Interviewer: The target is an Actinomycetes polyketide cyclase / dehydrase and lipid transport protein.

Target sequence: MSLLYSGPSLAVLHEEYAARGRVDPDAQLTSSSRLVVDVPADRVWAVMADLRAWPSWASRIRILELGDVRPGASFRWRLNGVPLRSRFAVVEPQRELTWTGTFLGRYRAVDRHVLEPLEGGRTRITVEESLAGPLLPLFYREPMLRANHERWLSDLARAVA

Starting antibody Fv: VH: QVQLVQSGAEVKKPGSSVKVSCKASGYTFTDDYISWVRQAPGQGLEWMGRINPKYGLANYAQKFQGRVTITADKSTSTAYMELSSLRSEDTAVYYCARLVYYYPQNDPKDYWGQGTTVTVSS VL: QSVLTQPPSASGTPGQRVTISCSGSSSNEFLSNMNWYQQLPGTAPKLLIYDNDERPRGVPDRFSGSKSGTSASLAISGLQSEDEADYYCAAVDLITLASVFGGGIKLTVL

A model of the two together, with the target as the first chain:
């Protein structure tokens, strides 16, 4: 039964997916959302990579524990009231910020945030996620995942303007 | 317009079962959960369970586990709630609803059926 | 598993501000953000507040929600006679994934 699908372990998600610039394509939920902003990628990166400041501009986010933003570092945070533990896999200035995340050790995600410079000093910001866990469809659906990413993108766009 | 239209009132004897229908229209049936909520006369709201119609996956309140079955028929866009081993305290209005959950989209809205009165008496 | 507890009743007079409370029974970490419902006599419930403090379109701004720790509150300012209704808090238990309604509170406008 695919209802009990949990995906690869966090270690495998980290090493074989997140660190290699991809999400789990077999996850129960996947989503990709994007937005173009009229600022260059270095300015987007300065805001996006400062996770300690996220609560000041990103709705429904709290940071609980955060050290250095670097590959292999872990952090704890809340999104929409849900406590999460995450571990950075890619921290590539002006290009990509990617981590693996979990709730209760059973629900597992890869979250990719990719910056693509465009002509005219603009940047395309892409958020891509895979999310898997046992009985996940009981409480989460793809439109909810997409709406959360679109809100985060809109909040980020306002923060960099 | 989103509508949830439920089957009519029922009078049942103790020990029997009841199956209430909820026909959905105005949206893609598989895109959202259908929950069932009941309310006994003069009492509060009581969540019974929900179904994800896309997968036929249902979750039930502990109180009703073993007595309630929630199903969905994608071909008719209809959800069903069946409650077995009826007792007099199961007398209530039964609602189906699209509820707003903890990860809402912008400008979310709940939608409720009209309610189905089930009376359990001897 | 989770229980949401509300006082059984509250009252106020027109123009007053009233606050209606709701308490979770266990760890706040595993209870979702709170929704609030209004139920007028003889009608189905209607969403008033979602996600602790957001108002759906069409709900007057005199209704507001907040949450602190395991407790949530619904405030009604400028109380009107048509606000006389039952009010329910609701959330999802994130461990069992079951939805939970509070017991409801009857608000009387004197």
């Amino acid at each position: 039964m695919s209802l009990l699908y949990s995906g690869p372990s966090l270690a495998v998600l980290h090493e074989e997916y997140a660190a290699r610039g991809r999400v789990d394509p077999d996850a129960q939920l996947t989503s990709s959302s994007r937005l173009v902003v009229d600022v260059p990628a270095d300015r987007v990166w300065a805001v996006m990579a400062d996770l300690r400041a996220w609560p000041s501009w990103a709705s429904r986010i709290r940071i609980l524990e955060l050290g250095d933003v670097r590959p292999g570092a872990s952090f704890r945070w809340r999104l929409n009231g849900v406590p999460l533990r995450s571990r950075f896999a890619v921290v590539e200035p002006q290009r990509e910020l990617t981590w693996t995340g979990t709730f209760l050790g059973r629900y597992r995600a890869v979250d990719r945030h990719v910056l693509e410079p465009l002509e005219g000093g603009r940047t395309r910001i892409t958020v891509e996620e895979s999310l898997a866990g046992p009985l996940l469809p009981l409480f989460y659906r793809e439109p909810m995942l997409r709406a959360n990413h679109e809100r985060w993108l809109s909040d980020l766009a306002r923060a960099v303007a | 317009q989103v509508q949830l239209v439920q089957s009519g009132a029922e009078v049942k004897k103790p020990g029997s079962s009841v199956k209430v229908s909820c026909k959905a229209s105005g949206y893609t049936f598989t895109d959202d959960y259908i929950s069932w909520v009941r309310q006994a006369p003069g009492q509060g709201l009581e969540w019974m369970g929900r179904i994800n119609p896309k997968y036929g996956l249902a979750n039930y309140a502990q109180k009703f586990q073993g007595r309630v079955t929630i199903t969905a028929d994608k071909s008719t866009s209809t959800a069903y709630m069946e409650l077995s081993s009826l007792r007099s305290e199961d007398t209530a209005v039964y609602y189906c609803a699209r509820l707003v959950y903890y990860y809402p989209q912008n400008d979310p809205k709940d939608y409720w059926g009209q309610g189905t009165t089930v009376t359990v008496s001897s | 598993q989770s229980v949401l507890t509300q006082p059984p009743s509250a009252s106020g007079t027109p123009g007053q501000r009233v606050t209606i409370s709701c308490s979770g029974s266990s760890s706040n970490e595993f209870l979702s953000n709170m929704n609030w419902y209004q139920q007028l006599p003889g009608t189905a419930p209607k969403l008033l507040i979602y996600d602790n403090d957001e108002r759906p379109r069409g709900v007057p701004d005199r209704f507001s929600g907040s949450k602190s720790g395991t407790s949530a509150s619904l405030a009604i300012s400028g109380l009107q006679s048509e606000d006389e209704a039952d009010y329910y808090c609701a959330a999802v238990d994130l461990i069992t994934l079951a939805s939970v309604f509070g017991g409801g509170i009857k608000l009387t406008v004197l």

Designer: Every structure and change in binding here comes from prediction, not measurement.

Interviewer: Numbering each chain sequentially, with H: and L: marking the antibody's heavy and light chains and target residues unprefixed, what does L:p.Leu97Ile do?

Designer: The modelled interface improves, so it is kept. In CDR-L3, leucine touches only Phe139, while isoleucine also reaches Leu138, perhaps fitting this hydrophobic loop better.

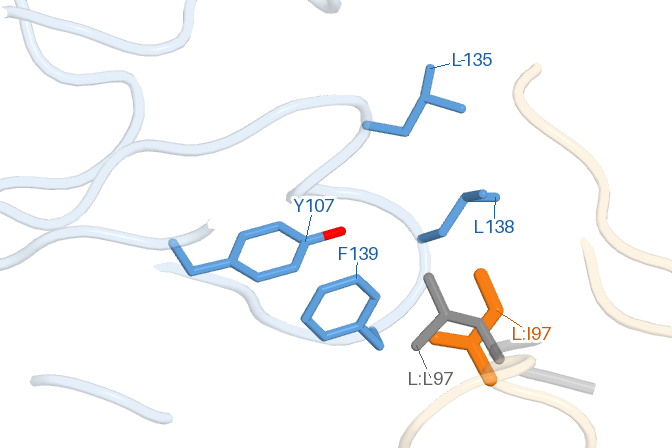
L:p.Leu97Ile near Leu138 and Phe139, with the old side chain gray, the new orange and the target's residues blue. Only one of the repeated predictions is pictured each time, with dashes for its possible hydrogen bonds; the description keeps to bonds found in a majority of the models.

Interviewer: And L:p.Ile97Met, at the same position?

Designer: It is predicted to bind better and becomes the best design so far. Methionine keeps Phe139 but gives up Leu138, while L:Phe30 gains Leu104 and some heavy-chain contacts disappear. The contacts do not clearly explain the gain.

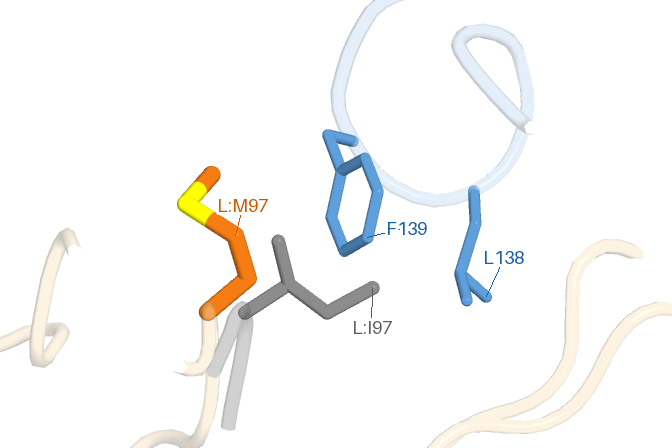
L:p.Ile97Met beside Leu138 and Phe139.

Interviewer: What about H:p.Tyr103Phe/H:p.Gln105Gly/H:p.Pro108Asp in CDR-H3?

Designer: Predicted binding is essentially unchanged, so the mutant is set aside. Phenylalanine retains tyrosine's contacts with Tyr140 and Met144 and adds Asn80 and Asn148, suggesting the hydroxyl is dispensable. Before and after, H:105 only grazes the target and H:108 makes no lasting contact.

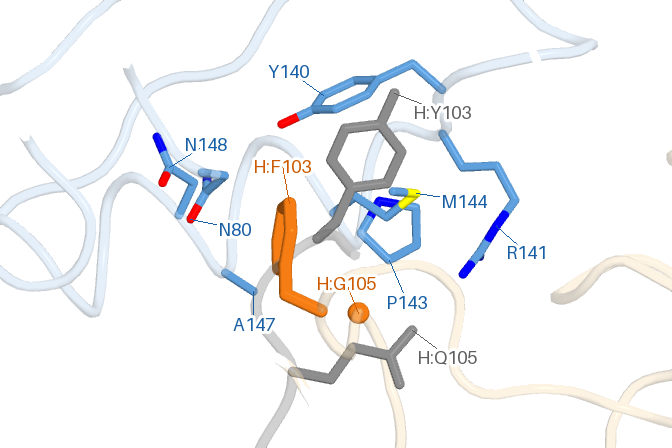
H:p.Tyr103Phe/H:p.Gln105Gly with Asn80, Tyr140, Met144 and Asn148.

Interviewer: How does H:p.Asp32Thr/H:p.Leu57Ile/H:p.Pro104Thr fare?

Designer: It underperforms badly in silico, with no reliable placement on the target. Beforehand, H:Asp32 in CDR-H1 forms a salt bridge with Arg141, H:Leu57 in CDR-H2 meets Leu3, Leu135 and Leu138, and H:Pro104 touches Asn80, Asn148 and Arg151. Losing the charge pair is one plausible cause.

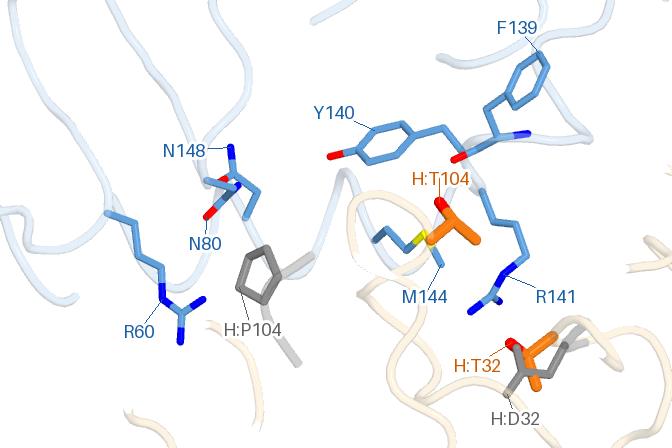
H:p.Pro104Thr/H:p.Asp32Thr overlaid on the earlier design's pose, with Asn80, Arg141 and Asn148.

Interviewer: And H:p.Asp32Thr/H:p.Tyr33Thr/H:p.Pro104Thr?

Designer: Predicted binding is far worse, and the complex is uncertain. Besides the aspartate and proline, this removes H:Tyr33, which hydrogen-bonds to the backbone of Pro137 and Tyr140 and lies against Leu138 and Arg141. Threonine is probably too short for that, though its effect is not isolated.

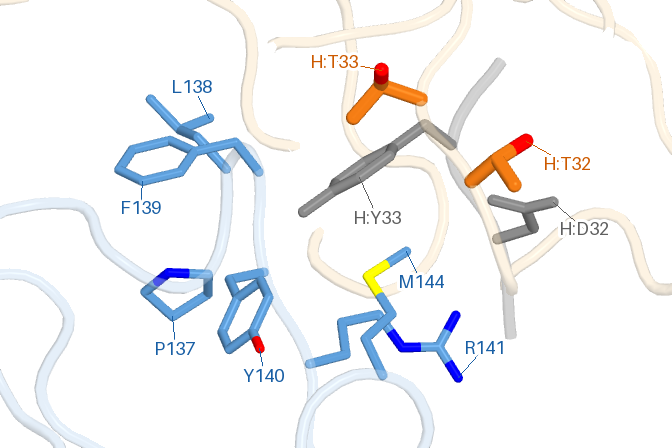
H:p.Tyr33Thr/H:p.Asp32Thr beside the target's Pro137 to Arg141.

Interviewer: What happens with L:p.Glu29Ile in CDR-L1?

Designer: The modelled interface deteriorates sharply. Glutamate makes a backbone hydrogen bond with Arg78 and rests against Pro83, whereas isoleucine holds no stable contact. An acidic residue probably suits this arginine-bearing strand better than a branched hydrophobic one.

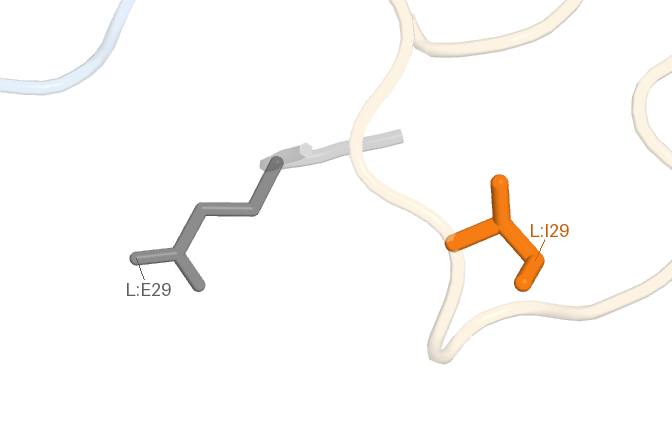
L:p.Glu29Ile with the old binder overlaid on the new pose and no target residue near enough to draw.

Interviewer: What of H:p.Leu57Met/H:p.Tyr103Glu/L:p.Met97Glu?

Designer: It is predicted to bind much worse, and its new contacts cannot be trusted. Charges replace side chains that lie against Tyr140, Met144 and Phe139, where burying a carboxylate is likely costly. The methionine at H:57 could also disturb packing against the target's leucines.

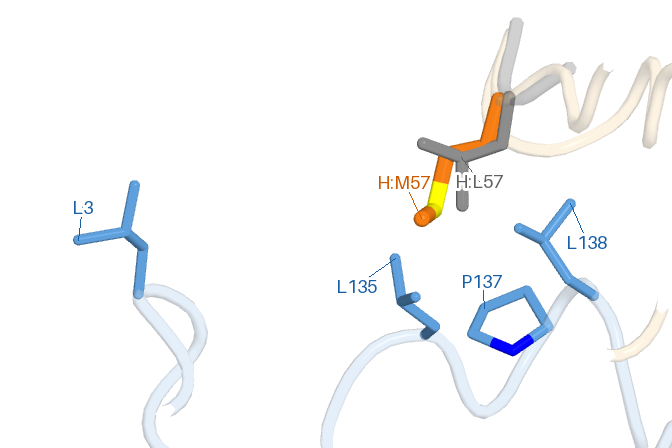
H:p.Leu57Met among Leu3, Leu135, Pro137 and Leu138.

Interviewer: And H:p.Arg50Ile in CDR-H2?

Designer: It underperforms severely in silico, leaving no dependable pose. The arginine only brushes Leu138 and Phe139, so direct contacts do not explain such a loss. It may support the surrounding antibody loops.

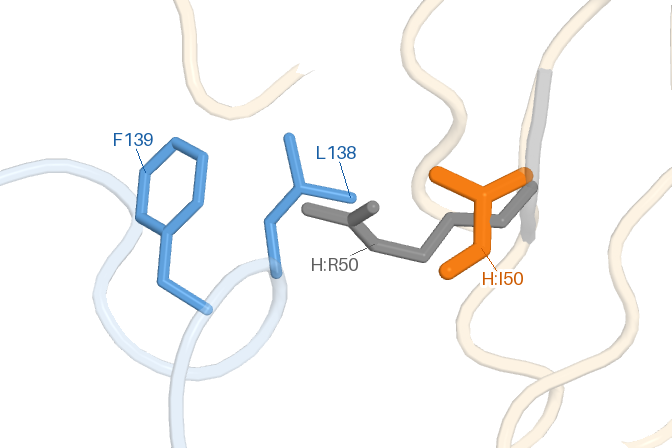
H:p.Arg50Ile overlaid on the earlier design's pose, beside Leu138 and Phe139.

Interviewer: How about H:p.Tyr102Pro/H:p.Tyr103Leu/H:p.Pro104Asn?

Designer: It performs about equally in silico and is not kept. H:102 gives up Val82, H:103 trades Met144 for Val82 while keeping Tyr140, and H:104 moves from Asn80, Asn148 and Arg151 to Met144. New hydrogen bonds, H:Tyr101 to the Phe139 backbone and H:Gln105 to Arg60, may help balance the losses.

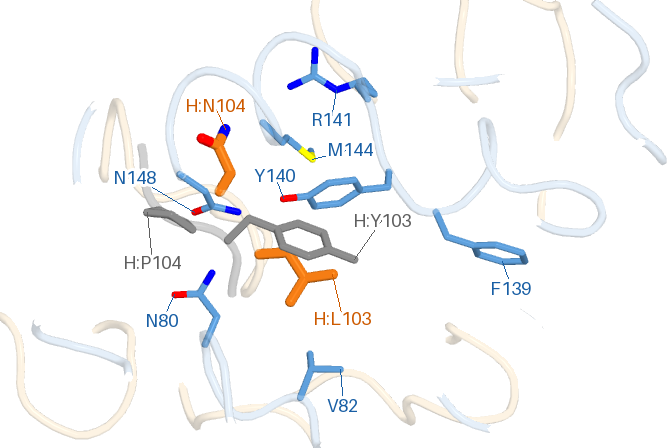
H:p.Tyr103Leu/H:p.Pro104Asn with Asn80, Val82, Tyr140 and Met144.

Interviewer: What does H:p.Asn52Ser/L:p.Tyr50Phe/L:p.Asp51Glu do?

Designer: The modelled interface deteriorates. In CDR-H2, the shorter serine loses asparagine's hydrogen bond to the Pro137 backbone. In CDR-L2, glutamate still touches Arg60, but a backbone hydrogen bond replaces aspartate's salt bridge. Either loss could matter, while framework position L:50 has no consistent contact with either ring.

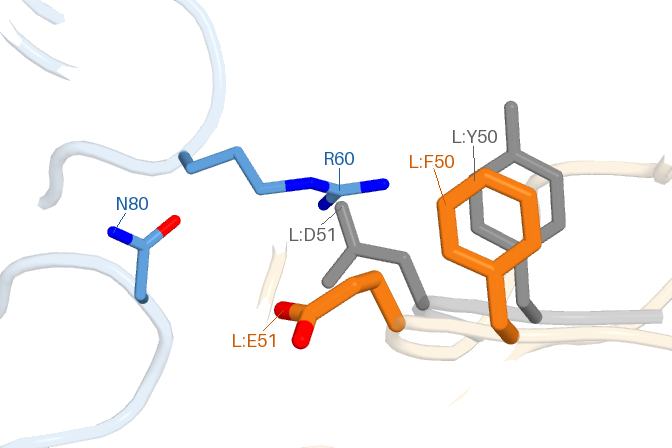
L:p.Asp51Glu/L:p.Tyr50Phe with Arg60 and Asn80.

Interviewer: And H:p.Asp31Ala/H:p.Tyr55Val/L:p.Glu29Met?

Designer: Binding is predicted to be far worse, without a credible complex. Previously, H:Asp31 makes a backbone hydrogen bond with Arg141, H:Tyr55 in CDR-H2 covers Leu3 and Pro137, and L:Glu29 engages Arg78. Removing two acids near arginines and a broad ring could all contribute.

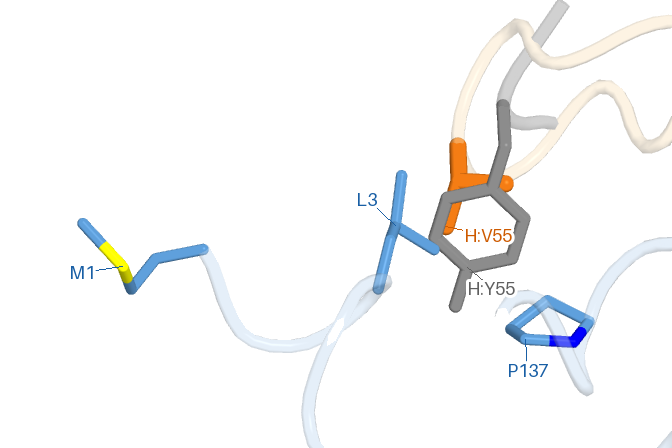
H:p.Tyr55Val near Met1, Leu3 and Pro137.

Interviewer: Where does H:p.Asp32Thr/H:p.Leu57Thr/L:p.Met97Leu land?

Designer: It greatly underperforms in silico, and its placement is unresolved. The Arg141 salt-bridge partner goes, a small polar residue replaces the leucine facing Leu3, Leu135 and Leu138, and L:97, beside Phe139, reverts to the less favored leucine. Their shares cannot be separated.

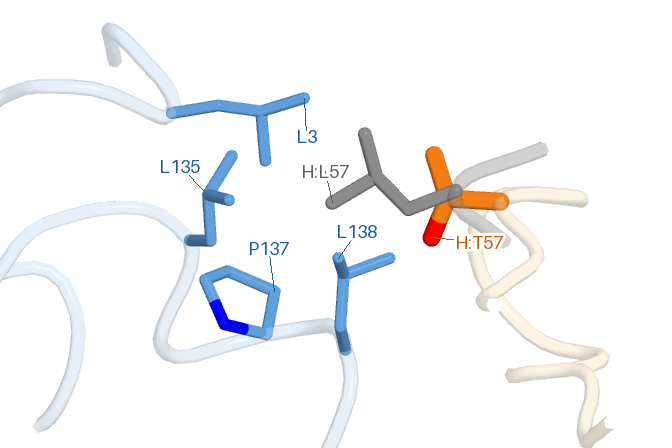
H:p.Leu57Thr with Leu3, Leu135, Pro137 and Leu138.

Interviewer: What about H:p.Tyr55Ser/H:p.Pro104Thr/L:p.Asp51Gln?

Designer: The modelled interface deteriorates drastically, leaving the new contacts unknown. Serine lacks the ring that covers Leu3 and Pro137, and glutamine lacks the charge that pairs with Arg60. Both are plausible causes, and replacing the proline may contribute.

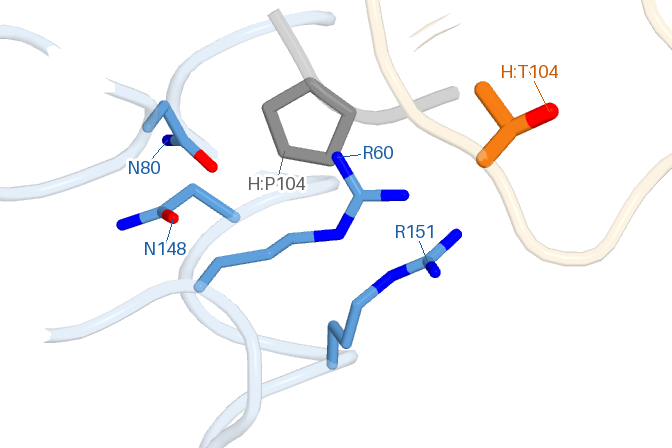
H:p.Pro104Thr overlaid on the earlier design's pose, with Arg60, Asn80, Asn148 and Arg151.

Interviewer: And H:p.Tyr103Leu/H:p.Pro104Thr/L:p.Phe30Tyr?

Designer: It outperforms the best design so far in silico and replaces it. H:103 keeps Tyr140 and swaps Met144 for Asn80. H:104 loses proline's packing and merely skims Arg60 and Ala147, so threonine is tolerated, at least here. In CDR-L1, L:30 keeps Leu104 and exchanges Pro83 for the target's Phe103. That aromatic pairing may help, but no substitution is isolated.

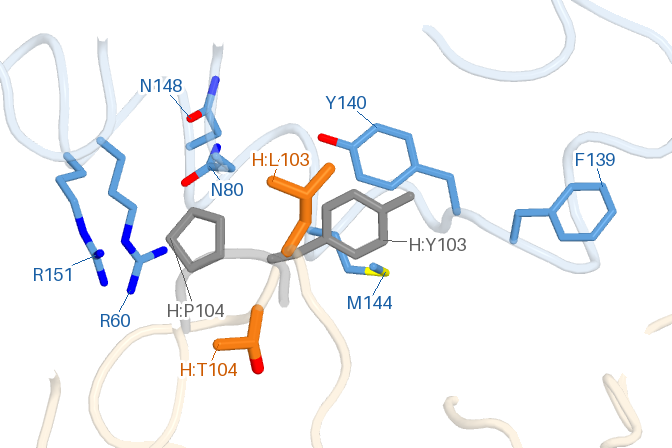
H:p.Tyr103Leu/H:p.Pro104Thr with Arg60, Asn80, Tyr140 and Met144.

Interviewer: How does H:p.Tyr102Pro/H:p.Leu103Gly/L:p.Tyr50Gln fare?

Designer: It is predicted to bind better, and all three substitutions stay. H:102 loses Val82, H:103 goes from packing against Asn80 and Tyr140 to grazing Arg60 and Asn80, and L:50 still only brushes Arg60. The gains lie elsewhere: H:Gln105 makes a backbone hydrogen bond with Arg60, H:Asn106 bonds to the Ala147 backbone, and H:Tyr33 reaches Met144, although H:Tyr55 loses Met1. Proline and glycine may reshape CDR-H3 to position their neighbors.

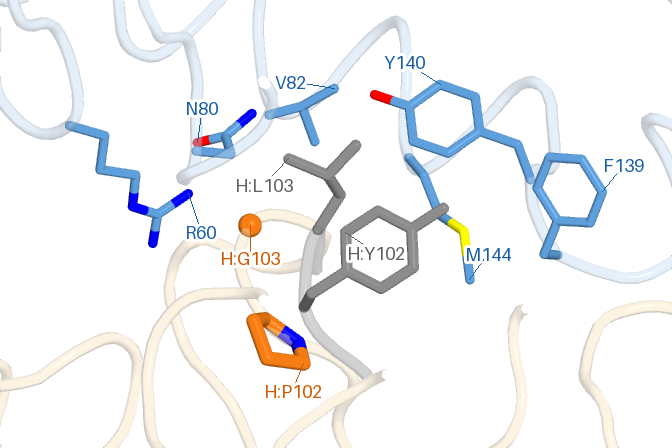
H:p.Leu103Gly/H:p.Tyr102Pro with Arg60, Asn80, Val82 and Tyr140.

Interviewer: Which design is best overall?

Designer: That last mutant, which has a confidently modelled interface and is predicted to bind far better than the start. It carries H:p.Tyr102Pro/H:p.Tyr103Gly/H:p.Pro104Thr and L:p.Phe30Tyr/L:p.Tyr50Gln/L:p.Leu97Met.

Final sequence: VH: QVQLVQSGAEVKKPGSSVKVSCKASGYTFTDDYISWVRQAPGQGLEWMGRINPKYGLANYAQKFQGRVTITADKSTSTAYMELSSLRSEDTAVYYCARLVYPGTQNDPKDYWGQGTTVTVSS VL: QSVLTQPPSASGTPGQRVTISCSGSSSNEYLSNMNWYQQLPGTAPKLLIQDNDERPRGVPDRFSGSKSGTSASLAISGLQSEDEADYYCAAVDLITMASVFGGGIKLTVL

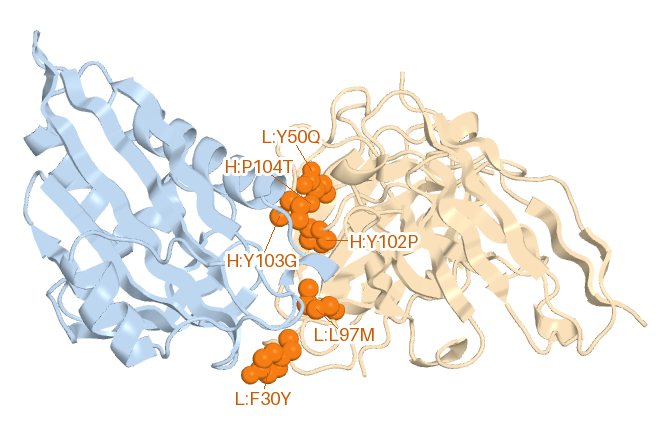
The final complex, with the target pale blue, the binder pale orange and side chains differing from the start as orange spheres.

Interviewer: So what does this target want from a binder?

Designer: The predictions favor a close grip on the loop from Pro137 to Arg141. H:Tyr33, H:Arg50 and H:Asn52 hydrogen-bond to its backbone, while large hydrophobic side chains at H:55, H:57 and L:97 cover Pro137, Leu138, Phe139 and nearby Leu3. Methionine does best among those tried at L:97. L:Tyr30 and L:Leu94 cover a second nonpolar patch, the target's Val82, Phe103 and Leu104.

Around these patches, the models favor acids facing arginines: H:Asp32 for Arg141, L:Glu29 for Arg76 and Arg78, and L:Asp51 and L:Glu54 for Arg60. H:102 to H:104 accept varied residues and need no aromatic ring.

The clearest substitutions to avoid are isoleucine at H:50 or L:29, each very damaging alone in silico. Combined mutants also argue, less directly, against neutralizing the acids, shrinking H:Tyr33, H:Asn52 or H:Tyr55, and placing charges against the hydrophobic loop.